Pairing a minibinder with a strand of an Azospira protein

A phenylalanine near the end of a β-strand gave this site its character, with a pair of histidines and scattered charges on neighboring strands. The target was the large polyvalent protein associated domain-containing protein of an Azospira species, or possibly one domain of it. All structures here were modeled, so every binding effect is a prediction rather than a measurement.

Target: MTAVSAESQFYEYANQLAGSASSVHHRWSEDRLTISFRKINDEGFDIEVSYDPISKELEIQTDRGCHDHFHAEKFESFPAALACVFGLVRDLLSRNMRIEETQANGKPRKWELQANINGKWVTESTTGLFIWNVFGSKSMAKYSNDALPPRERCHDA

Starting binder: VLEEAVRRAKQARLDRPVTVDTGDYELTLRAKPEPDGDTLVYDYHVRGPKMEEVVAELERLLRQ

Predicted complex (target, then binder):
Amino acid sequence: MTAVSAESQFYEYANQLAGSASSVHHRWSEDRLTISFRKINDEGFDIEVSYDPISKELEIQTDRGCHDHFHAEKFESFPAALACVFGLVRDLLSRNMRIEETQANGKPRKWELQANINGKWVTESTTGLFIWNVFGSKSMAKYSNDALPPRERCHDA
Amino acid sequence: VLEEAVRRAKQARLDRPVTVDTGDYELTLRAKPEPDGDTLVYDYHVRGPKMEEVVAELERLLRQ
């Protein structure tokens, strides 16, 4: 009898998402522990999802500063962790989520990961590079992937 | 709790971040000198229910 490994479960869940997102180019690393999804245009952002079997961490990284990590052991099960992570990735591929980048003096300094909840943008995480001298001109840019339909409405209750 | 995390980050100047995980937020914070050696840069990540309040207070403390 062969038990299903965590690596195989990661591969299976990632491929289910990749298959449902046929409009999005994806690429696997050689060790099959990292999958990347390429932005569809310059208004989007790249997404990379990885699993580290030593630390038991799942990680989401983007080319626009935002990242998040998840300790699989804090979930009810590994499939629950995978469902959470790839659910978030699916939302990141929709217009329901965006990254708002703040620049100071032409340099990126803050990234807010935002979700559209009931027509309002809510920041779910903030990453920042803080320097004591933050005065100066500031500008903002918004990045979103509009590759999948949003999951905004929930009728499962 | 934030004041202590800032103090620890400034004192340690370690490659490893200071982490705080409460029911209200999760914070990762690291202080590093810039290449010029005279300026500290604070690399932070915050999420959780009270994230906006925490970010505002954190940046206020880091200005000090």

The 64-residue binder paired its third strand with target Thr126, Gly128 and Phe130 through backbone hydrogen bonds, and laid its second helix alongside. Each mutant was made from, and compared with, the incumbent, the best design so far. All swaps were in the binder.

The first mutant was Arg47→His + Glu52→Leu. Arg47, on the pairing strand, had formed a salt bridge with target Asp68, touched Ser125 and hydrogen-bonded to the His69 backbone; helical Glu52 had grazed Thr123. The predicted interface became neither stronger nor weaker. His47 kept only Ser125, while Leu52 settled against Thr123, perhaps compensating.

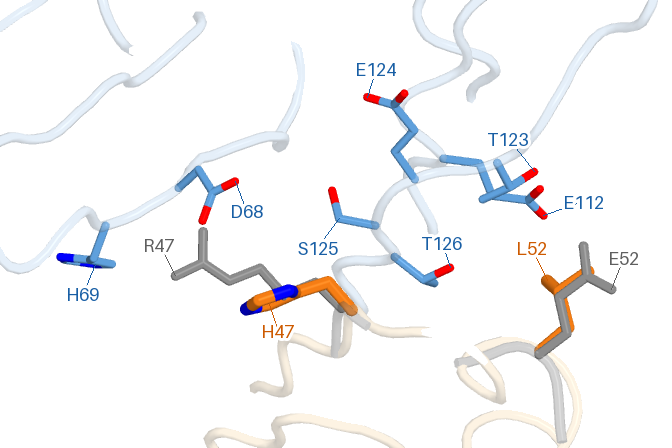
Arg47→His + Glu52→Leu near target Asp68, Thr123 and Ser125, with old side chains gray, new ones orange and target residues blue. In every panel, a dashed line is a polar contact in that particular model; the description keeps to bonds found in a majority of the models.

Tyr42→Phe + Arg47→Val changed the same arginine and a strand tyrosine that lay against target Phe130 and bonded to its backbone. This mutant underperformed the incumbent in predicted binding. Phe42 kept both interactions and Val47 kept only Ser125. His47 had shed the same contacts without net cost, so contacts alone did not explain the decline.

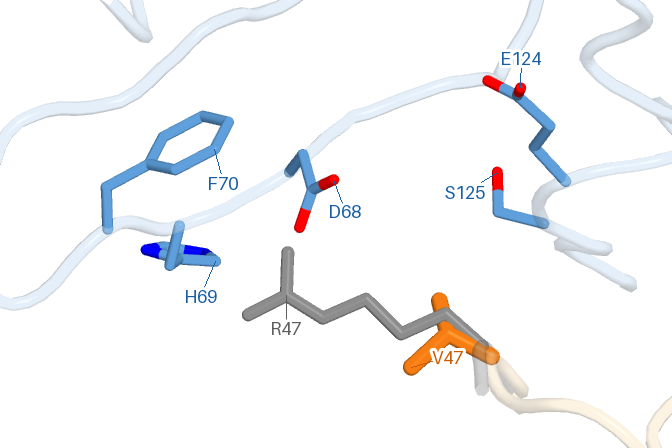
Arg47→Val near target Asp68, His69 and Ser125.

In Tyr44→Ala + Glu52→Val, the central strand tyrosine had covered target Gly128 and paired with its backbone, while Glu52 was peripheral. Predicted affinity fell sharply. No reliable bound arrangement emerged. Glycine leaves room that an aromatic ring can fill, so I suspected the alanine, although the swaps were not separated.

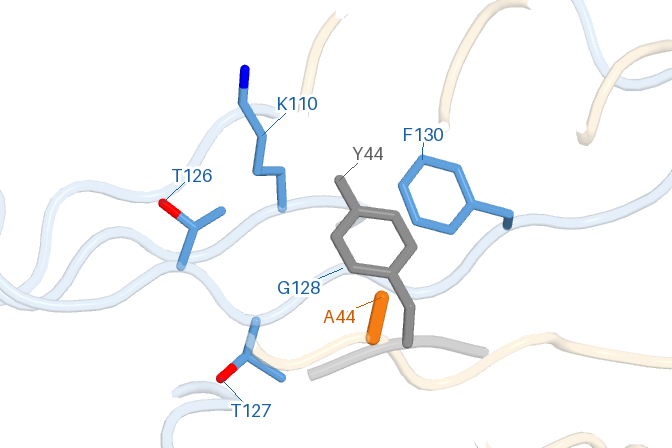
Tyr44→Ala near target Gly128 and Phe130.

Thr19→Glu + Val41→Met replaced a first-strand threonine with no lasting target contact and a valine resting on target Ile131. The pair was computed to favor binding and became the incumbent. Glu19 hydrogen-bonded to target His71, despite approaching the like-charged Glu57, and Met41 kept the Ile131 contact. Either the new bond or the longer hydrophobic side chain could have helped.

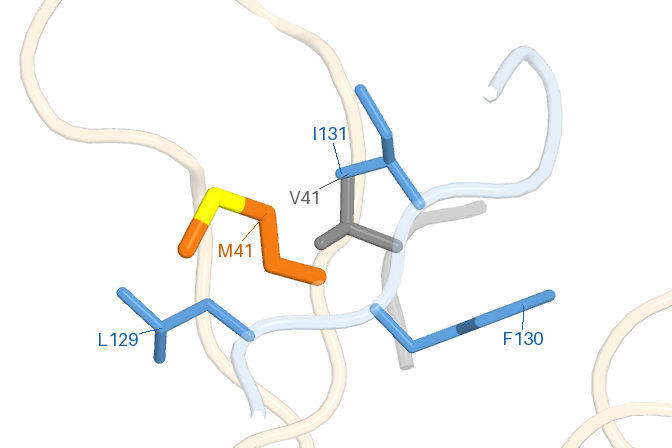
Val41→Met near target Leu129, Phe130 and Ile131.

Glu59→Asn altered a helix residue that had bridged to target Arg109 and Lys110 and leaned on Phe130. The mutant showed poorer predicted binding. Short, neutral asparagine lost both salt bridges and scarcely reached the ring, suggesting that charge, reach or both mattered.

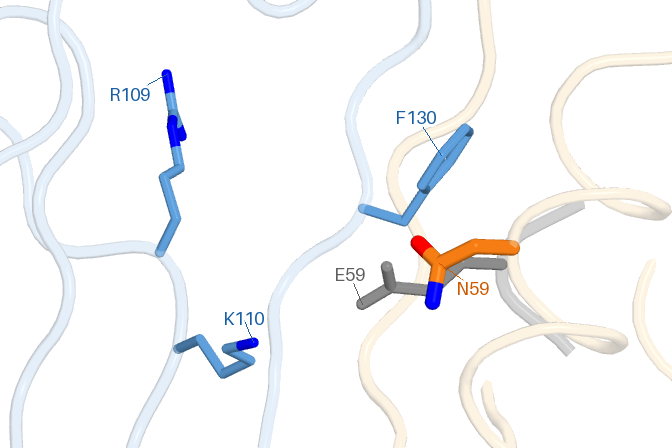
Glu59→Asn near target Arg109, Lys110 and Phe130.

Asp21→Gly + Tyr44→Phe changed the first-strand partner of target Lys74 and the ring over Gly128. The modeled interface weakened. Phe44 preserved the packing and backbone bond, whereas Gly21 lost the salt bridge. That loss, or glycine loosening the strand, seemed the likelier cause.

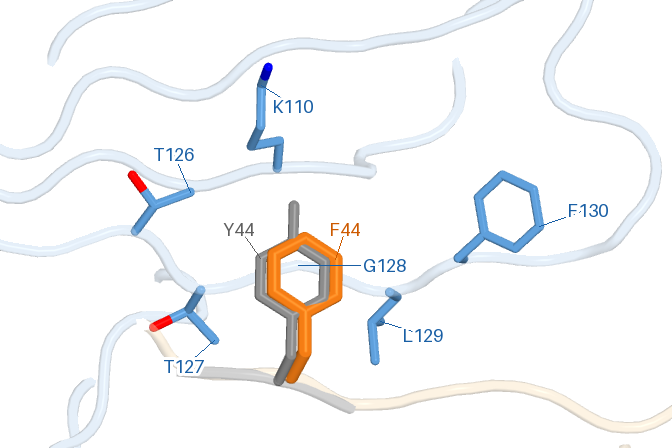
Tyr44→Phe near target Thr127, Gly128 and Phe130.

Pro17→Arg replaced a loop residue that had made no consistent contact. This binder outperformed the incumbent in predicted binding and took its place. Arg17 formed a salt bridge with target Glu57 and lay against His69. Its positive charge may also have eased the repulsion between Glu57 and the binder's Glu19.

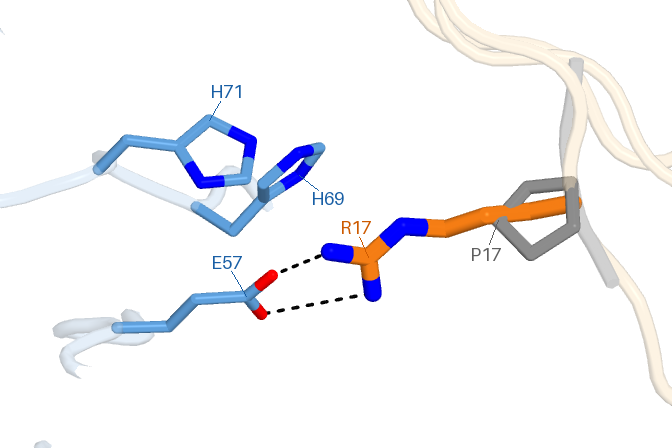
Pro17→Arg near target Glu57, His69 and His71.

In Gly23→Pro + His45→Asn, the loop glycine had been out of contact, while His45, on the pairing strand, had touched target His67 and Asp68 and hydrogen-bonded to both and to Thr127. Predicted affinity was maintained, and the incumbent stayed. Pro23 made no contact either. Asn45 kept the bonds to Thr127 and the His67 backbone, which apparently sufficed.

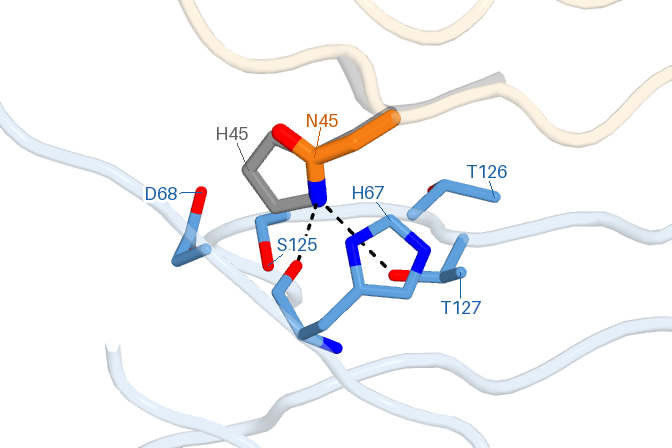
His45→Asn near target His67, Asp68 and Thr127.

Glu59→Gln + Arg63→Tyr changed two helix residues lying on target Phe130, the first also bridging to Lys110. The pair was predicted to be unfavorable. Tyr63 gained backbone bonds and packing extending to target Ile131 and Trp132, but Gln59 lost the salt bridge, and binder Met51 and Val55 left Thr126. Gains at one end of the helix seemingly failed to cover those losses.

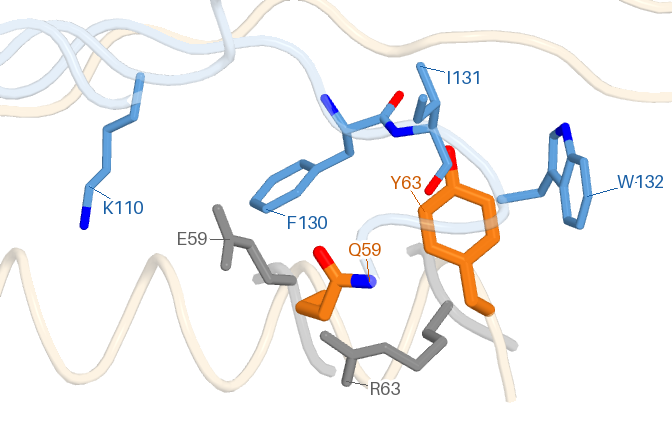
Arg63→Tyr + Glu59→Gln near target Lys110, Phe130 and Trp132.

Thr28→Tyr enlarged a second-strand residue resting on target His69. Modeled binding was poorer. The tyrosine still touched His69, but binder Arg17 and Glu19 lost their contacts with it, and Asp43 lost its bond to target His67. In these surroundings, the ring may have crowded its neighbors.

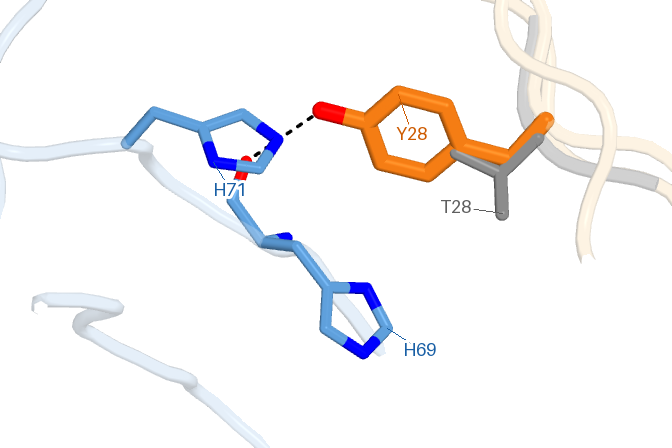
Thr28→Tyr near target His69 and His71.

Met51→Ala shortened a helix side chain that had stretched along target Thr123 through Thr126. The computed interface grew weaker. Alanine only brushed that stretch, and a new backbone bond from binder Gly48 to target Glu124 apparently could not replace the lost packing.

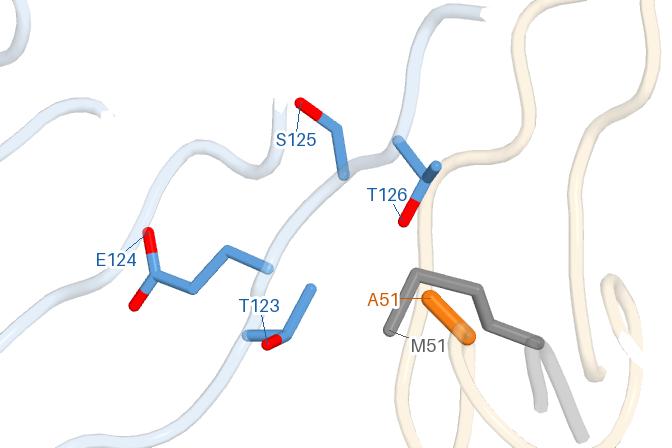
Met51→Ala near target Thr123, Glu124, Ser125 and Thr126.

In Glu19→Ser + Met41→Leu, the glutamate had been bonding to target His69 and His71, and the methionine touching Leu129 and Ile131. The mutant trailed the incumbent in predicted binding. Leu41 kept both contacts, but Ser19 made none and binder Arg17 lost its salt bridge, pointing to position 19 as the likelier cause.

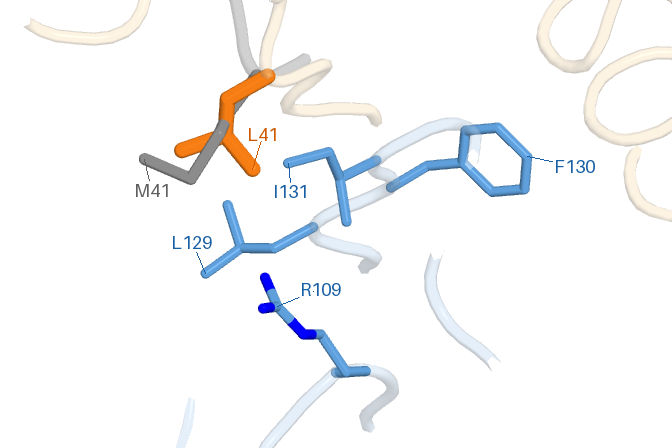
Met41→Leu near target Leu129 and Ile131.

Glu52→Asn changed a helix residue that by then had no persistent target contact. Predicted affinity held, and the swap was not kept. Asn52 also stayed clear of the target, as suited a position outside the interface.

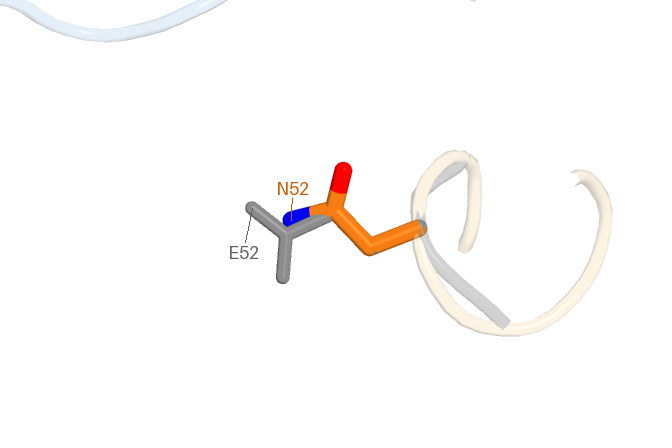
Glu52→Asn, with no target residue near enough to draw.

Tyr42→Phe + Arg47→Lys revisited the tyrosine paired with target Phe130 and the arginine contacting Asp68 and Ser125. The pair was predicted to be neutral and was set aside. Lys47 kept both contacts, and Phe42 kept its backbone bond while losing its packing. This hinted that valine had caused the earlier decline, though the background had since changed.

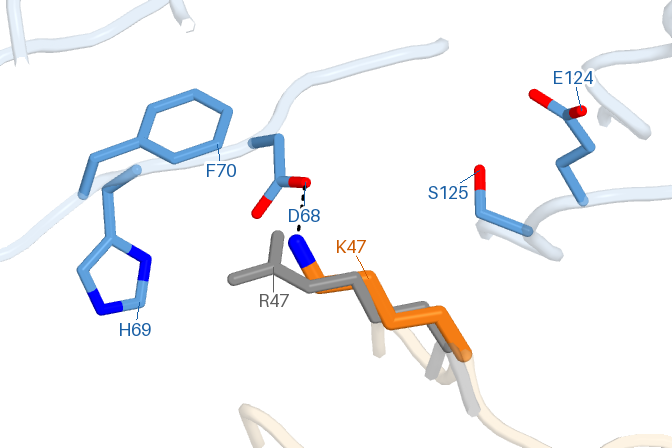
Arg47→Lys near target Asp68 and Ser125.

Arg17→Leu + Tyr44→Ile replaced the loop partner of target Glu57 and His69 and the ring over Thr127 and Gly128. Predicted binding was far poorer. Leu17 lost contact, and Ile44 kept its backbone bond but packed against Phe130 instead. Losing the salt bridge and uncovering the glycine probably both counted.

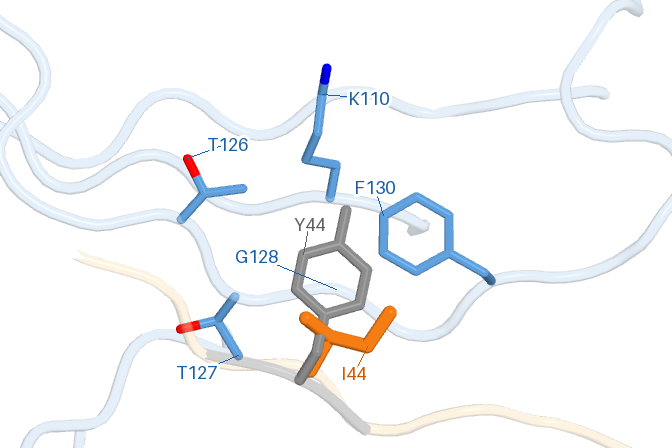
Tyr44→Ile near target Thr127, Gly128 and Phe130.

Arg17→Tyr + Glu19→Leu exchanged both charged residues facing target Glu57, His69 and His71. The interface was predicted to weaken. Neither newcomer held a contact, suggesting that this polar patch needed complementary charges and hydrogen bonds more than bulk.

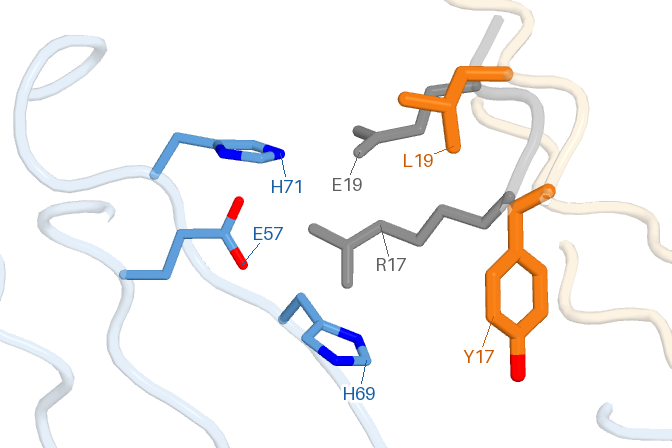
Glu19→Leu + Arg17→Tyr near target Glu57, His69 and His71.

In Thr28→Ala + Val46→Gly, the threonine had touched target His69 and the valine had paired with the Thr126 backbone. This mutant fell far behind the incumbent in modeled binding. Gly46 kept the backbone bond, but Ala28 lost contact and binder Arg17 disengaged. Replacing two β-branched residues may have destabilized the binder's sheet.

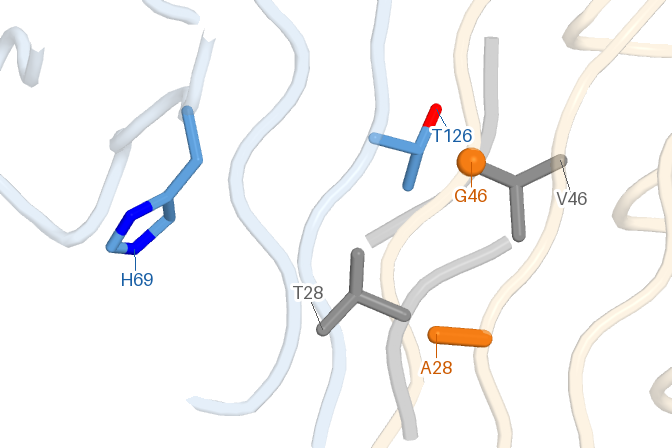
Val46→Gly + Thr28→Ala near target His69 and Thr126.

Glu19→Leu + Glu59→Tyr removed one carboxylate bonded to target His69 and His71 and another bridged to Lys110. Computed affinity dropped steeply. Tyr59 still lay on Phe130 but had no salt bridge, Leu19 made no contact, and binder Arg17 lost Glu57. Polar anchors on both flanks had gone, which probably explained the size of the drop.

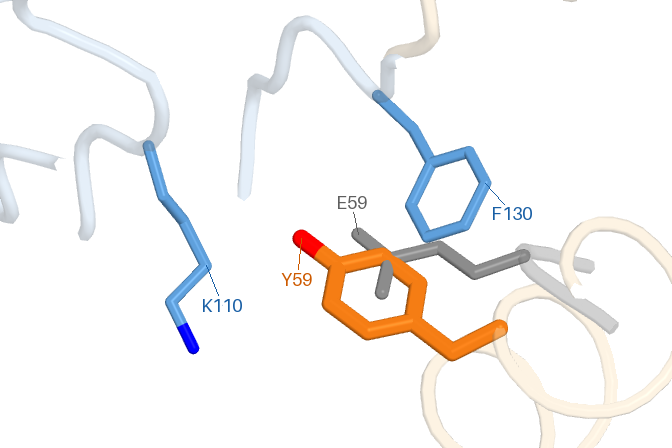
Glu59→Tyr near target Lys110 and Phe130.

Thr28→Tyr + His45→Asn combined swaps at the threonine on target His69 and the histidine contacting His67, Asp68 and Thr127. The pair was predicted to favor binding and became the incumbent. Tyr28 covered both His69 and His71, while Asn45 kept the hydrogen bonds and also touched His69. Binder Glu26 gained a salt bridge to target Lys74, though Arg47 lost its bridge to Asp68. Tyr28 alone had hurt and Asn45 with Pro23 had been neutral, so the smaller asparagine may have let the ring fit.

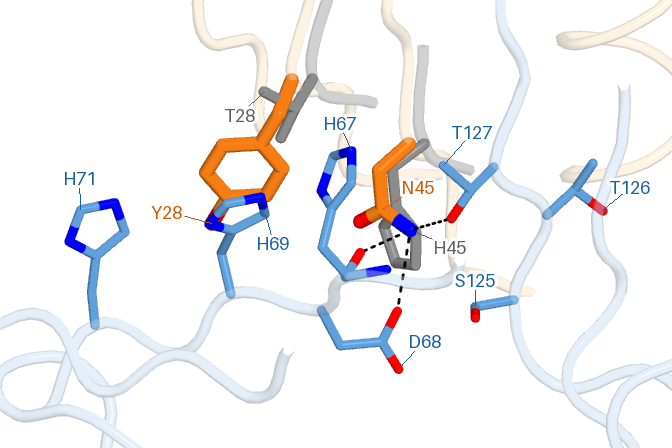
His45→Asn + Thr28→Tyr near target His67, His69, His71 and Thr127.

That mutant was the overall best, carrying Pro17→Arg + Thr19→Glu + Thr28→Tyr + Val41→Met + His45→Asn. It had a confidently modeled interface and was predicted to bind far better than the starting design.

Final binder: VLEEAVRRAKQARLDRRVEVDTGDYELYLRAKPEPDGDTLMYDYNVRGPKMEEVVAELERLLRQ

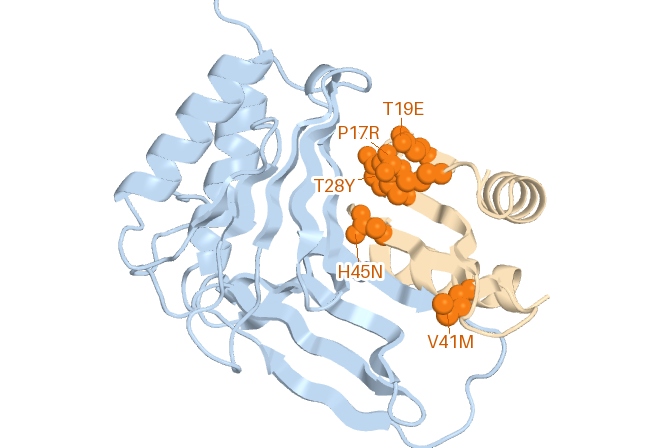
The final complex, with the target pale blue, the binder pale orange and side chains differing from the start as orange spheres.

The predictions favored a binder strand paired with the target through positions 42, 44 and 46, with an aromatic ring at 44 over target Gly128 and a hydrophobic residue at 41 against Ile131. On the helix, they favored a long side chain at 51 along target Thr123 through Thr126, and glutamate at 59 between Lys110 and Phe130. The polar flank suited binder Arg17 opposite target Glu57, Glu19 opposite His71 and Asp21 opposite Lys74, with Tyr28 over the histidines only when accompanied by Asn45. Position 52 was permissive, and 47 tolerated lysine or histidine in the pairs tried. The models argued against neutralizing 17, 19 or 59, shortening 51, losing the ring at 44, or putting glycine in the strands, although several of these warnings rested on paired swaps.